The starting design is a nanobody modelled against an mRNA interferase from Campylobacterota.

Starting binder: QVQLQESGGGLVQPGGSLRLSCAASGSIADFDLVGWYRQDPGKGRELVALIIGRDGKIYAGSVKGRFTISRDNAKNTVYLEMSSLKPEDTAVYYCNASEWTDSDYDENFWGQGTQVTVSS

Target: MHFNIYWANLSPVVGREQAGHRPVLVISNDIENQMDIVTVIPVTSRKTGRKVYPNEVLFTLNGKEAILLCHQVRTISKQRLDKKISLLDPKLQQKVIDVLCMRFM

Co-folded model of the target and the binder:
């Protein structure tokens, strides 16, 4: 599960939280992932003109530009997860950790 | 941008079958989330069936085993095959195409709906 991207249903939500069926990146390690919950980062598809901010990571998912919203970390039930899509490119895995850590420094 | 038009609704007896079609004016293949919702008078829309990405399919528990969703990207069309219809399936059925963009930029496209009535 660790650093794999899954389809998930993130609804219901409030405010500006990311909702609906969308890809999520599992950032919790596979020791923690033995429990019924996982910690994830939501993914958005990048539209023309959408800026990529320092608390985000740009990548390609199934031929589309996509953005990891590292500031919207969420712990969810595994029941919200659906089909696995892919493993995040290993070169980006360390970048994600670095961006996550910046929020707490 | 896409415009969606549903067809195939109508009046049917319990146990009957209908096929709903949703024709798109733009490319439906660009949408990773296409599906059917339904709405009873005075209630919110509920999910009936959804295609997720290339080949994922989700059905509401109440229709599982009776309804089948499919898409034909060459014809820009989404279908809902409904069988073993029950009076509780009576509703306006809406086609939806959506994307997993930022939730602040709601990219949802709805058809105008088609009535399905299952009369006992």
């Amino acid at each position: 599960m660790h650093f794999n991207i899954y389809w998930a249903n993130l609804s219901p939500v409030v405010g500006r939280e990311q909702a609906g069926h969308r890809p999520v990146l599992v950032i919790s390690n596979d020791i923690e992932n033995q429990m019924d919950i996982v910690t994830v980062i939501p993914v958005t598809s990048r539209k023309t003109g959408r800026k990529v901010y320092p608390n985000e990571v740009l990548f390609t998912l199934n031929g589309k530009e996509a953005i990891l919203l590292c500031h919207q970390v969420r712990t969810i039930s595994k029941q919200r997860l659906d089909k696995k899509i892919s493993l995040l490119d290993p070169k980006l895995q360390q970048k994600v950790i670095d961006v996550l850590c910046m929020r707490f420094m | 941008q896409v415009q969606l038009q549903e067809s195939g609704g109508g009046l049917v007896q319990p146990g009957g079958s209908l096929r709903l079609s949703c024709a798109a004016s733009g490319s439906i293949a660009d949408f990773d989330l296409v599906g059917w919702y339904r709405q009873d008078p005075g209630k919110g829309r509920e999910l009936v069936a959804l295609i997720i990405g290339r080949d994922g399919k989700i059905y509401a528990g109440s229709v599982k085993g009776r309804f089948t969703i499919s898409r034909d990207n060459a014809k820009n069309t989404v279908y809902l095959e409904m069988s073993s219809l029950k009076p509780e399936d009576t509703a306006v059925y809406y086609c939806n195409a959506s994307e997993w963009t930022d939730s602040d930029y709601d990219e949802n496209f709805w058809g105008q709906g088609t009535q399905v009535t299952v009369s006992s």

The binder's CDR3 lies along the target's strands and adjoining loops, with Trp100 packed among target Trp7, Arg22, Pro23, Val43, Thr44, Ser45 and Ala66. CDR1 and CDR2 meet target Trp7 and His21, and acidic side chains in all three loops pair with target lysines and arginines.

All structures and effects described here are computed predictions of the interface, not measurements. Numbering runs sequentially along each chain, without an antibody scheme. Each step makes substitutions in the incumbent, the best binder so far, and is compared with it.

## Step 1: position 55

Problem: Binder Asp55, in CDR2, forms a salt bridge with target Lys83. Does Asp55→Glu reduce predicted binding?

Solution: No, predicted binding holds, and the incumbent stays. The longer Glu only grazes Lys83, which suggests the salt bridge contributes little.

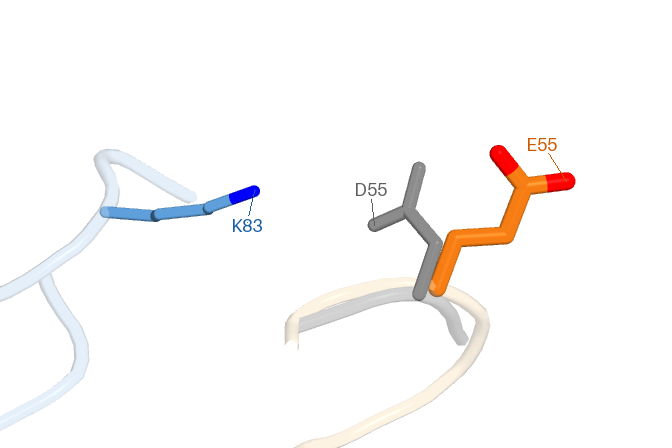
Asp55→Glu beside target Lys83, with the old side chain gray, the new one orange and target residues blue, as in all close-ups. The close-ups each come from a single predicted structure, whose polar contacts are dashed; the description keeps to bonds found in a majority of the models.

## Step 2: positions 33, 55 and 101

Problem: Binder Leu33 packs on target Trp7 and His21, and Asp55 pairs with target Lys83. Thr101 rests on target Lys47 and hydrogen-bonds through its backbone to target Arg22. Does Leu33→Ile/Asp55→Val/Thr101→Ser loosen the modelled hold?

Solution: Yes, the modelled hold is reduced. The variant cannot be placed reliably on the target, and with all three loops altered, no single substitution can be blamed.

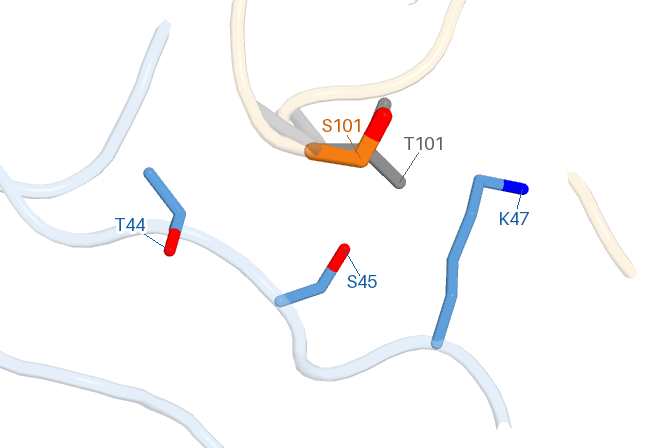
Thr101→Ser with target Thr44, Ser45 and Lys47.

## Step 3: position 53

Problem: Binder Gly53, in CDR2, just brushes target Trp7. Is predicted binding stronger or weaker with Gly53→Met?

Solution: Weaker, with no dependable pose. Methionine may not fit beside Trp7, or the loop may need a backbone shape that glycine adopts more easily.

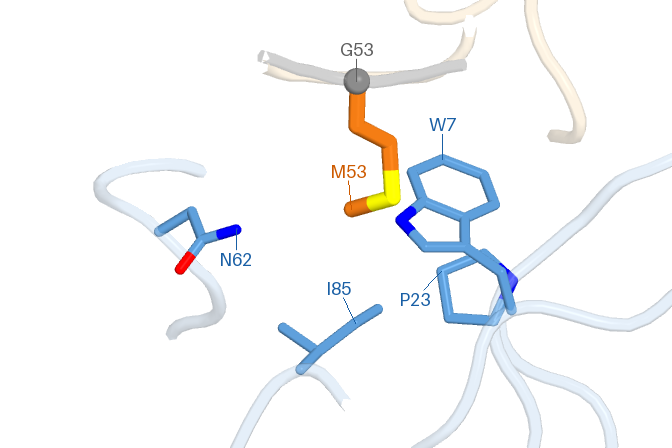
Gly53→Met laid onto the incumbent's pose, near target Trp7, Pro23, Asn62 and Ile85.

## Step 4: positions 30, 102 and 104

Problem: Binder Asp30 grazes target Lys64. Asp102 packs on target Thr44 and pairs with target Arg50, while Asp104 pairs with target Arg16. Asp30→Glu/Asp102→Leu/Asp104→Glu: keep or toss, on predicted binding?

Solution: Toss; predicted binding worsens and the placement becomes uncertain. Leucine cannot form the salt bridge to Arg50, a plausible cause, though either lengthened acid could contribute.

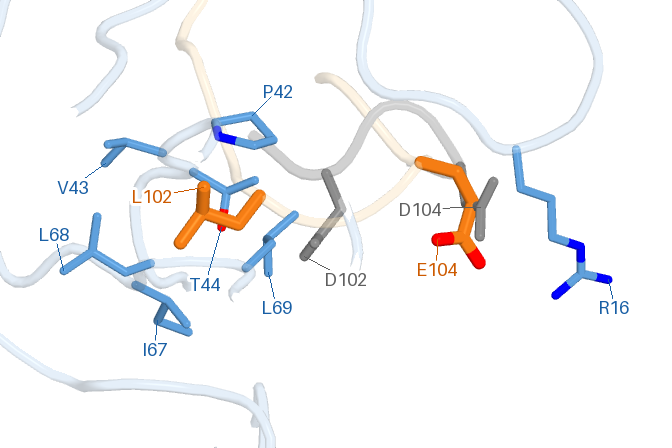
Asp102→Leu/Asp104→Glu laid onto the incumbent's pose, near target Arg16, Val43, Thr44 and Leu69.

## Step 5: positions 30, 33 and 101

Problem: Binder Asp30 skims target Lys64, Leu33 lies against target Trp7 and His21, and Thr101 contacts target Arg22 and Lys47. Predicted gain, loss or no change from Asp30→Tyr/Leu33→Ile/Thr101→Met?

Solution: Loss, and no trustworthy pose emerges. Ile33 also appears in step 2, so its branching near the backbone may suit the aromatic patch poorly, but neither step isolates it.

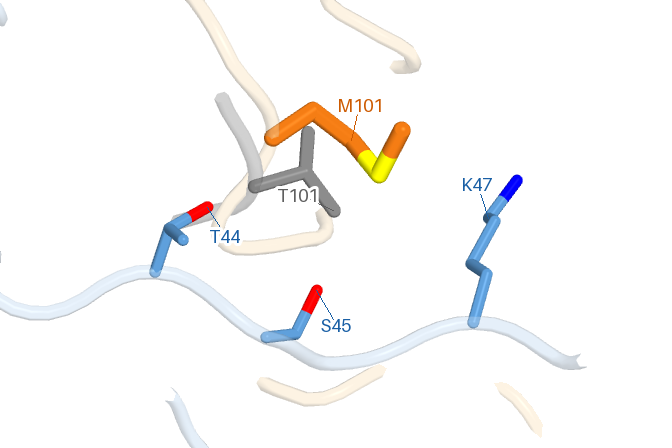
Thr101→Met with target Thr44, Ser45 and Lys47.

## Step 6: position 50

Problem: Binder Leu50, in CDR2, packs on target His21. Any predicted binding benefit from Leu50→Arg?

Solution: Yes, a predicted benefit, and this variant becomes the incumbent. The binder's new Arg50 hydrogen-bonds to His21, and binder Ile58 now packs on that residue too. A histidine ring offers both polar nitrogens and a flat face, so this arrangement probably uses it more fully than leucine does.

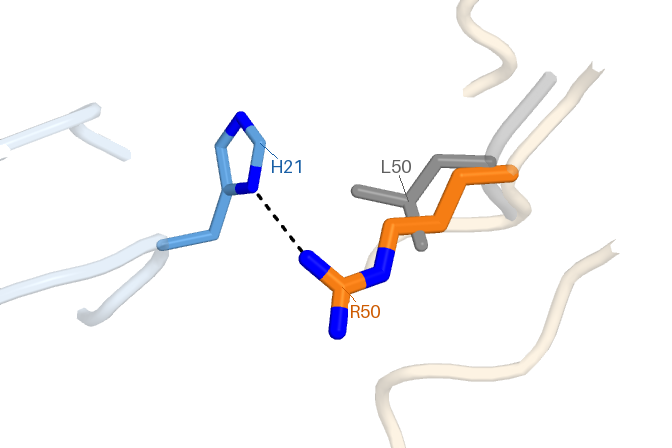
Leu50→Arg beside target His21.

## Step 7: position 32

Problem: Binder Asp32, in CDR1, packs on target Trp7 and forms a salt bridge with target Lys64. Does Asp32→Ile reduce predicted binding?

Solution: Yes, by a large margin, leaving no credible pose. Isoleucine could in principle pack on tryptophan, but it offers the lysine no charge partner, which is the likely cost.

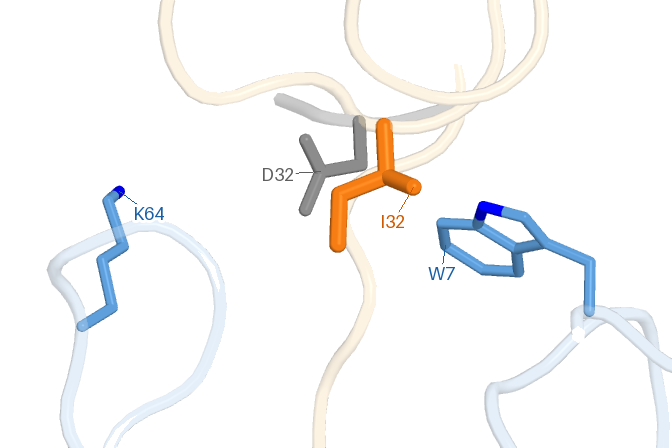
Asp32→Ile with target Trp7 and Lys64.

## Step 8: positions 54, 101 and 105

Problem: Binder Arg54 and Tyr105 make no consistent target contact, while Thr101 touches target Arg22 and Lys47. Does Arg54→Lys/Thr101→Ala/Tyr105→Leu loosen the modelled hold?

Solution: No, the modelled hold becomes firmer, and all three substitutions carry forward. Ala101 keeps threonine's contacts and adds a backbone hydrogen bond to target Ser45. Lys54 stays uninvolved, Leu105 brushes Lys47, and binder Glu99 takes over from Glu107 as that lysine's salt-bridge partner. A smaller residue at 101 may let the backbone settle closer, but the credit belongs to the set.

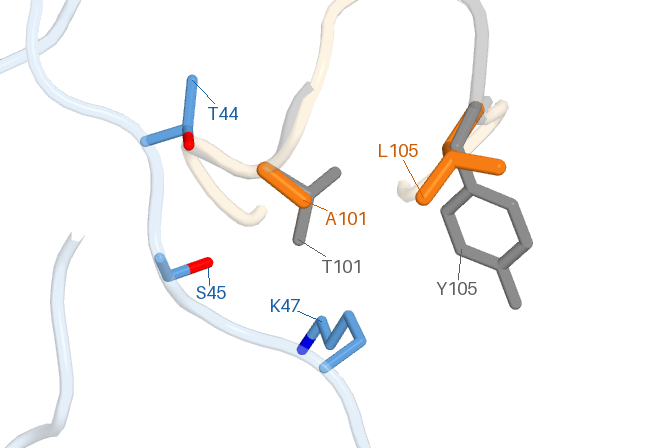
Thr101→Ala/Tyr105→Leu with target Thr44, Ser45 and Lys47.

## Step 9: positions 30, 53 and 55

Problem: Binder Asp30 now has a backbone hydrogen bond with target Lys64. Gly53 grazes target Trp7, and Asp55 pairs with target Lys83. Is predicted binding stronger or weaker with Asp30→Glu/Gly53→Tyr/Asp55→Arg?

Solution: Much weaker, with the pose unresolved. Bulk at 53 echoes step 3, and Arg55 would put a positive charge near Lys83. Either could hurt, and Glu30 cannot be cleared.

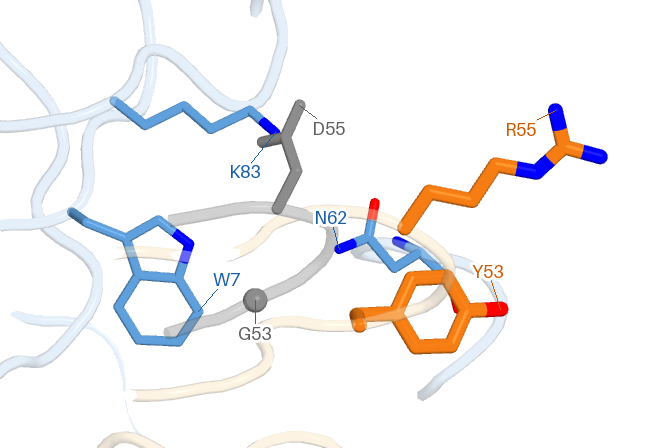
Gly53→Tyr/Asp55→Arg with target Trp7, Asn62 and Lys83.

## Step 10: position 52

Problem: Binder Ile52, in CDR2, packs on target Trp7 and His21. Ile52→Thr: keep or toss, on predicted binding?

Solution: Toss; predicted binding falls steeply, and the binder finds no convincing placement. Threonine is branched like isoleucine but smaller and polar, so it probably covers the two rings poorly.

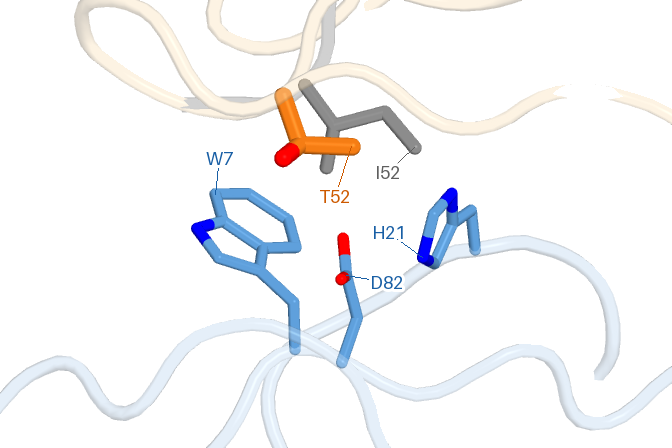
Ile52→Thr with target Trp7, His21 and Asp82.

## Step 11: position 32

Problem: Binder Asp32 still rests on target Trp7 and pairs with target Lys64. Predicted gain, loss or no change from Asp32→Met?

Solution: A large loss, without a reliable pose. Flexible methionine and branched isoleucine both fare badly here, which points to the missing carboxylate more than to one awkward shape.

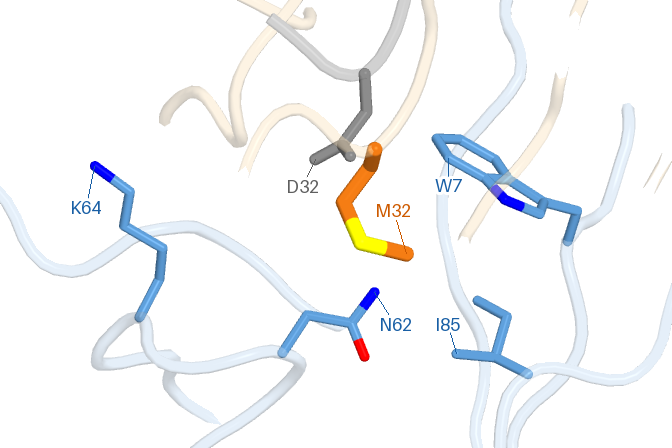
Asp32→Met with target Trp7, Asn62, Lys64 and Ile85.

## Step 12: position 101

Problem: Binder Ala101 packs on target Lys47, and its backbone hydrogen-bonds to target Arg22 and Ser45. Any predicted binding benefit from Ala101→Gln?

Solution: None; it is a predicted liability. Gln101 keeps the Arg22 and Lys47 contacts but loses the bond to Ser45, and binder Ser103 loses a hydrogen bond to target Gln18. The larger side chain seems to nudge CDR3 out of its close fit.

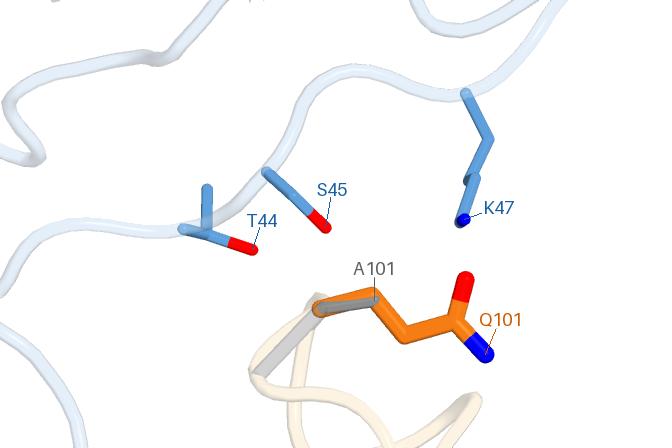
Ala101→Gln with target Thr44, Ser45 and Lys47.

## Step 13: position 102

Problem: Binder Asp102, in CDR3, packs on target Thr44 and forms a salt bridge with target Arg50. Does Asp102→Phe reduce predicted binding?

Solution: Yes, sharply, and the model no longer settles on a pose. Phenylalanine removes the charge and adds a bulky ring where a short acid probably fits best.

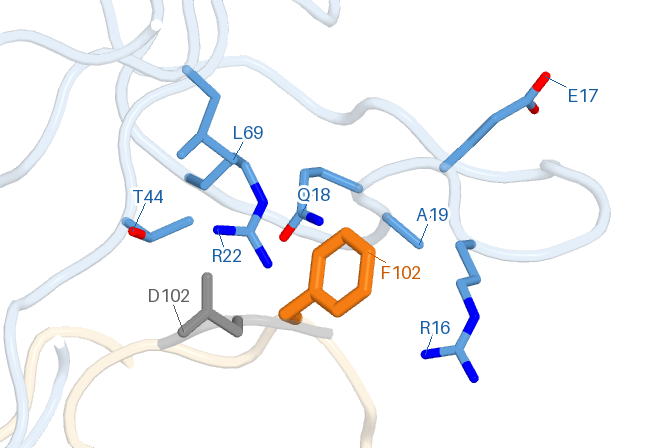
Asp102→Phe laid onto the incumbent's pose, near target Gln18, Arg22, Thr44 and Leu69.

## Step 14: position 107

Problem: Since step 8, binder Glu107, in CDR3, has only skimmed target Lys47. Does Glu107→Asn loosen the modelled hold?

Solution: No, the modelled hold becomes far firmer, making this the new incumbent. Asn107 has no lasting target contact, so the contacts do not explain the gain. One possibility is that removing a spare negative charge steadies the loop, now that binder Glu99 pairs with Lys47.

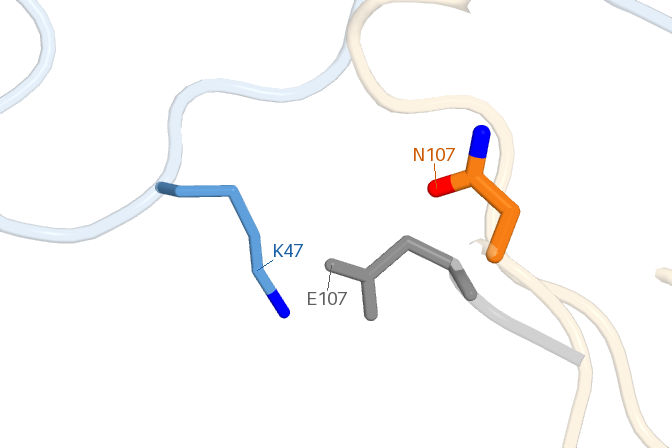
Glu107→Asn near target Lys47.

## Step 15: positions 56, 102 and 103

Problem: Binder Gly56 has no steady target contact, and Asp102 meets target Thr44 and Arg50. Ser103 packs on target Gln18 and hydrogen-bonds to it, to target Arg22 and to the backbone of target Ala19. Is predicted binding stronger or weaker with Gly56→Ser/Asp102→Glu/Ser103→Thr?

Solution: Much weaker, even though Ser56 gains a hydrogen bond to target Asp82 and packs on target Lys83. Glu102 keeps aspartate's contacts but comes close to the like-charged target Glu56, and Thr103 holds none of serine's. Binder Glu99 and Ala101 both let go of target Lys47, and Ala101 loses its bond to target Ser45. Disruption along CDR3 probably outweighs the new CDR2 contacts, though the substitutions are not tested separately.

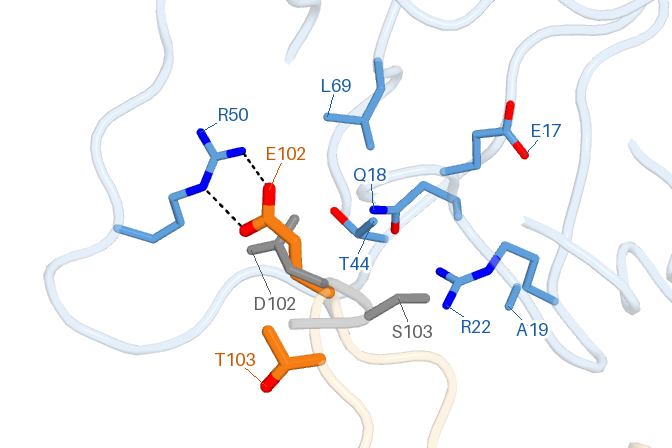
Asp102→Glu/Ser103→Thr with target Gln18, Ala19, Arg22, Thr44 and Arg50.

## Step 16: position 55

Problem: In the incumbent, binder Asp55 packs on target Lys83 without a salt bridge. Asp55→Asn: keep or toss, on predicted binding?

Solution: Either; predicted binding is about the same, and Asp55 stays. Asn55 touches Lys83 only lightly. Together with step 1, this suggests that a polar residue suffices, charged or not.

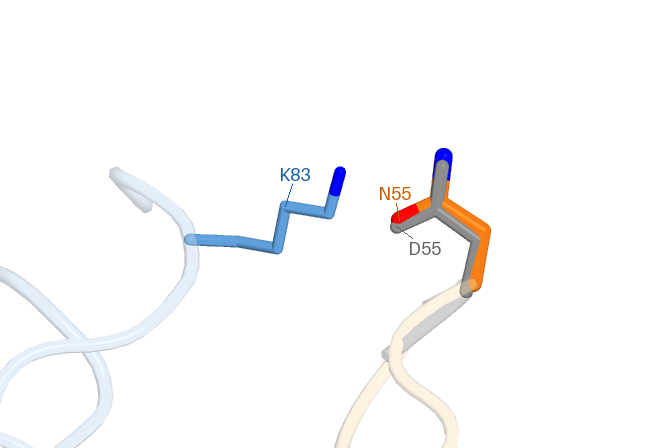
Asp55→Asn beside target Lys83.

## Step 17: position 55

Problem: Binder Asp55 still lies against target Lys83. Predicted gain, loss or no change from Asp55→Ile?

Solution: Loss. Ile55 makes no sustained contact with the target. Since neutral asparagine is tolerated, isoleucine's nonpolar, branched side chain is a likelier cause than the missing charge.

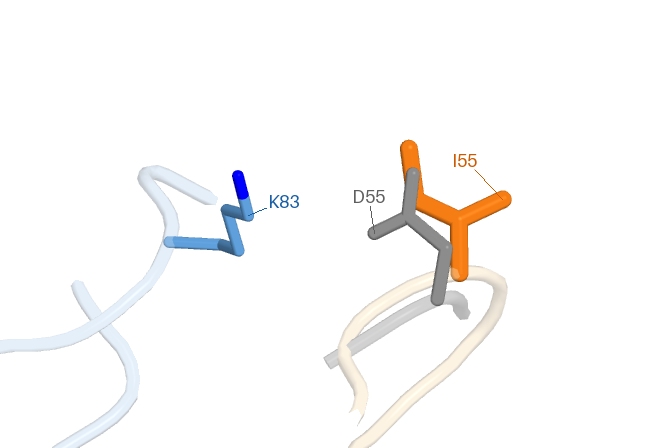
Asp55→Ile near target Lys83.

## Step 18: positions 56, 100 and 103

Problem: Binder Gly56 stays clear of the target. Trp100 fills the site lined by target Trp7, Pro23, Val43 and their neighbours, with backbone hydrogen bonds to target Arg22 and Ser45. Ser103 bonds to target Gln18, Ala19 and Arg22. Any predicted binding benefit from Gly56→His/Trp100→Tyr/Ser103→Trp?

Solution: None; predicted binding is far worse, and no believable pose remains. Tyrosine may underfill the site at 100, and tryptophan is unlikely to fit serine's small polar niche. The share due to each substitution, His56 included, is unknown.

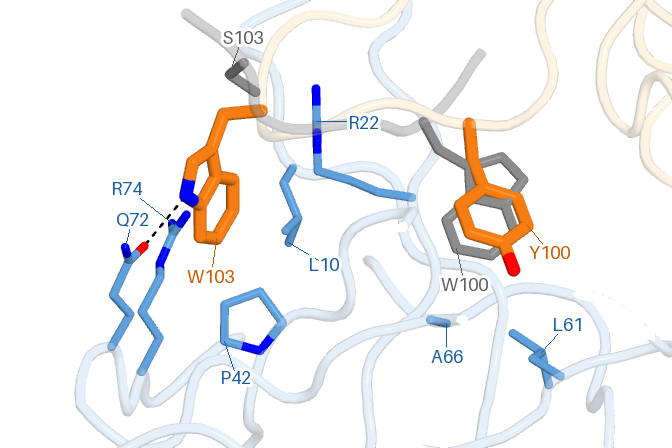
Trp100→Tyr/Ser103→Trp laid onto the incumbent's pose, near target Arg22, Pro42, Leu61 and Ala66.

## What this target wants

The best design overall comes from step 14 and carries Leu50→Arg/Arg54→Lys/Thr101→Ala/Tyr105→Leu/Glu107→Asn. It is predicted to bind far better than the starting design, with a confidently modelled interface.

Final binder: QVQLQESGGGLVQPGGSLRLSCAASGSIADFDLVGWYRQDPGKGRELVARIIGKDGKIYAGSVKGRFTISRDNAKNTVYLEMSSLKPEDTAVYYCNASEWADSDLDNNFWGQGTQVTVSS

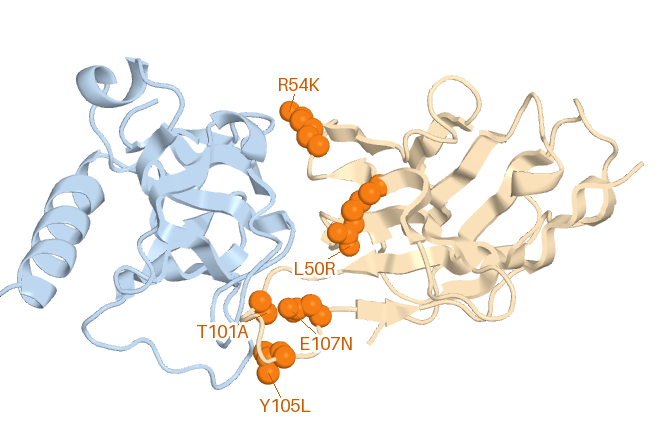
The whole final complex, with the target pale blue, the binder pale orange and side chains that differ from the start as orange spheres.

In CDR3, the predictions favor a large aromatic anchor followed by small side chains. Trp100 packs broadly, Ala101 bonds through its backbone to target Arg22 and Ser45, Asp102 pairs with target Arg50, and Ser103 bonds to target Gln18, Ala19 and Arg22. The case for Trp100 and Ser103 rests on contacts and combined substitutions. Glu99 pairs with target Lys47, and asparagine is strongly preferred to glutamate at 107, for reasons that remain uncertain.

Around target Trp7 and His21, the predictions favor nonpolar packing from binder Ile52 and probably Leu33, a hydrogen bond from binder Arg50, and glycine at 53. Binder Asp32 supplies the acid for target Lys64, while position 55 accepts Asp, Glu or Asn.

The predictions argue against nonpolar replacements at 32, 55 and 102, added bulk at 53 or within 101 to 103, and a smaller polar residue at 52. New contacts at the edge appear to be poor compensation for disturbing the fit of CDR3.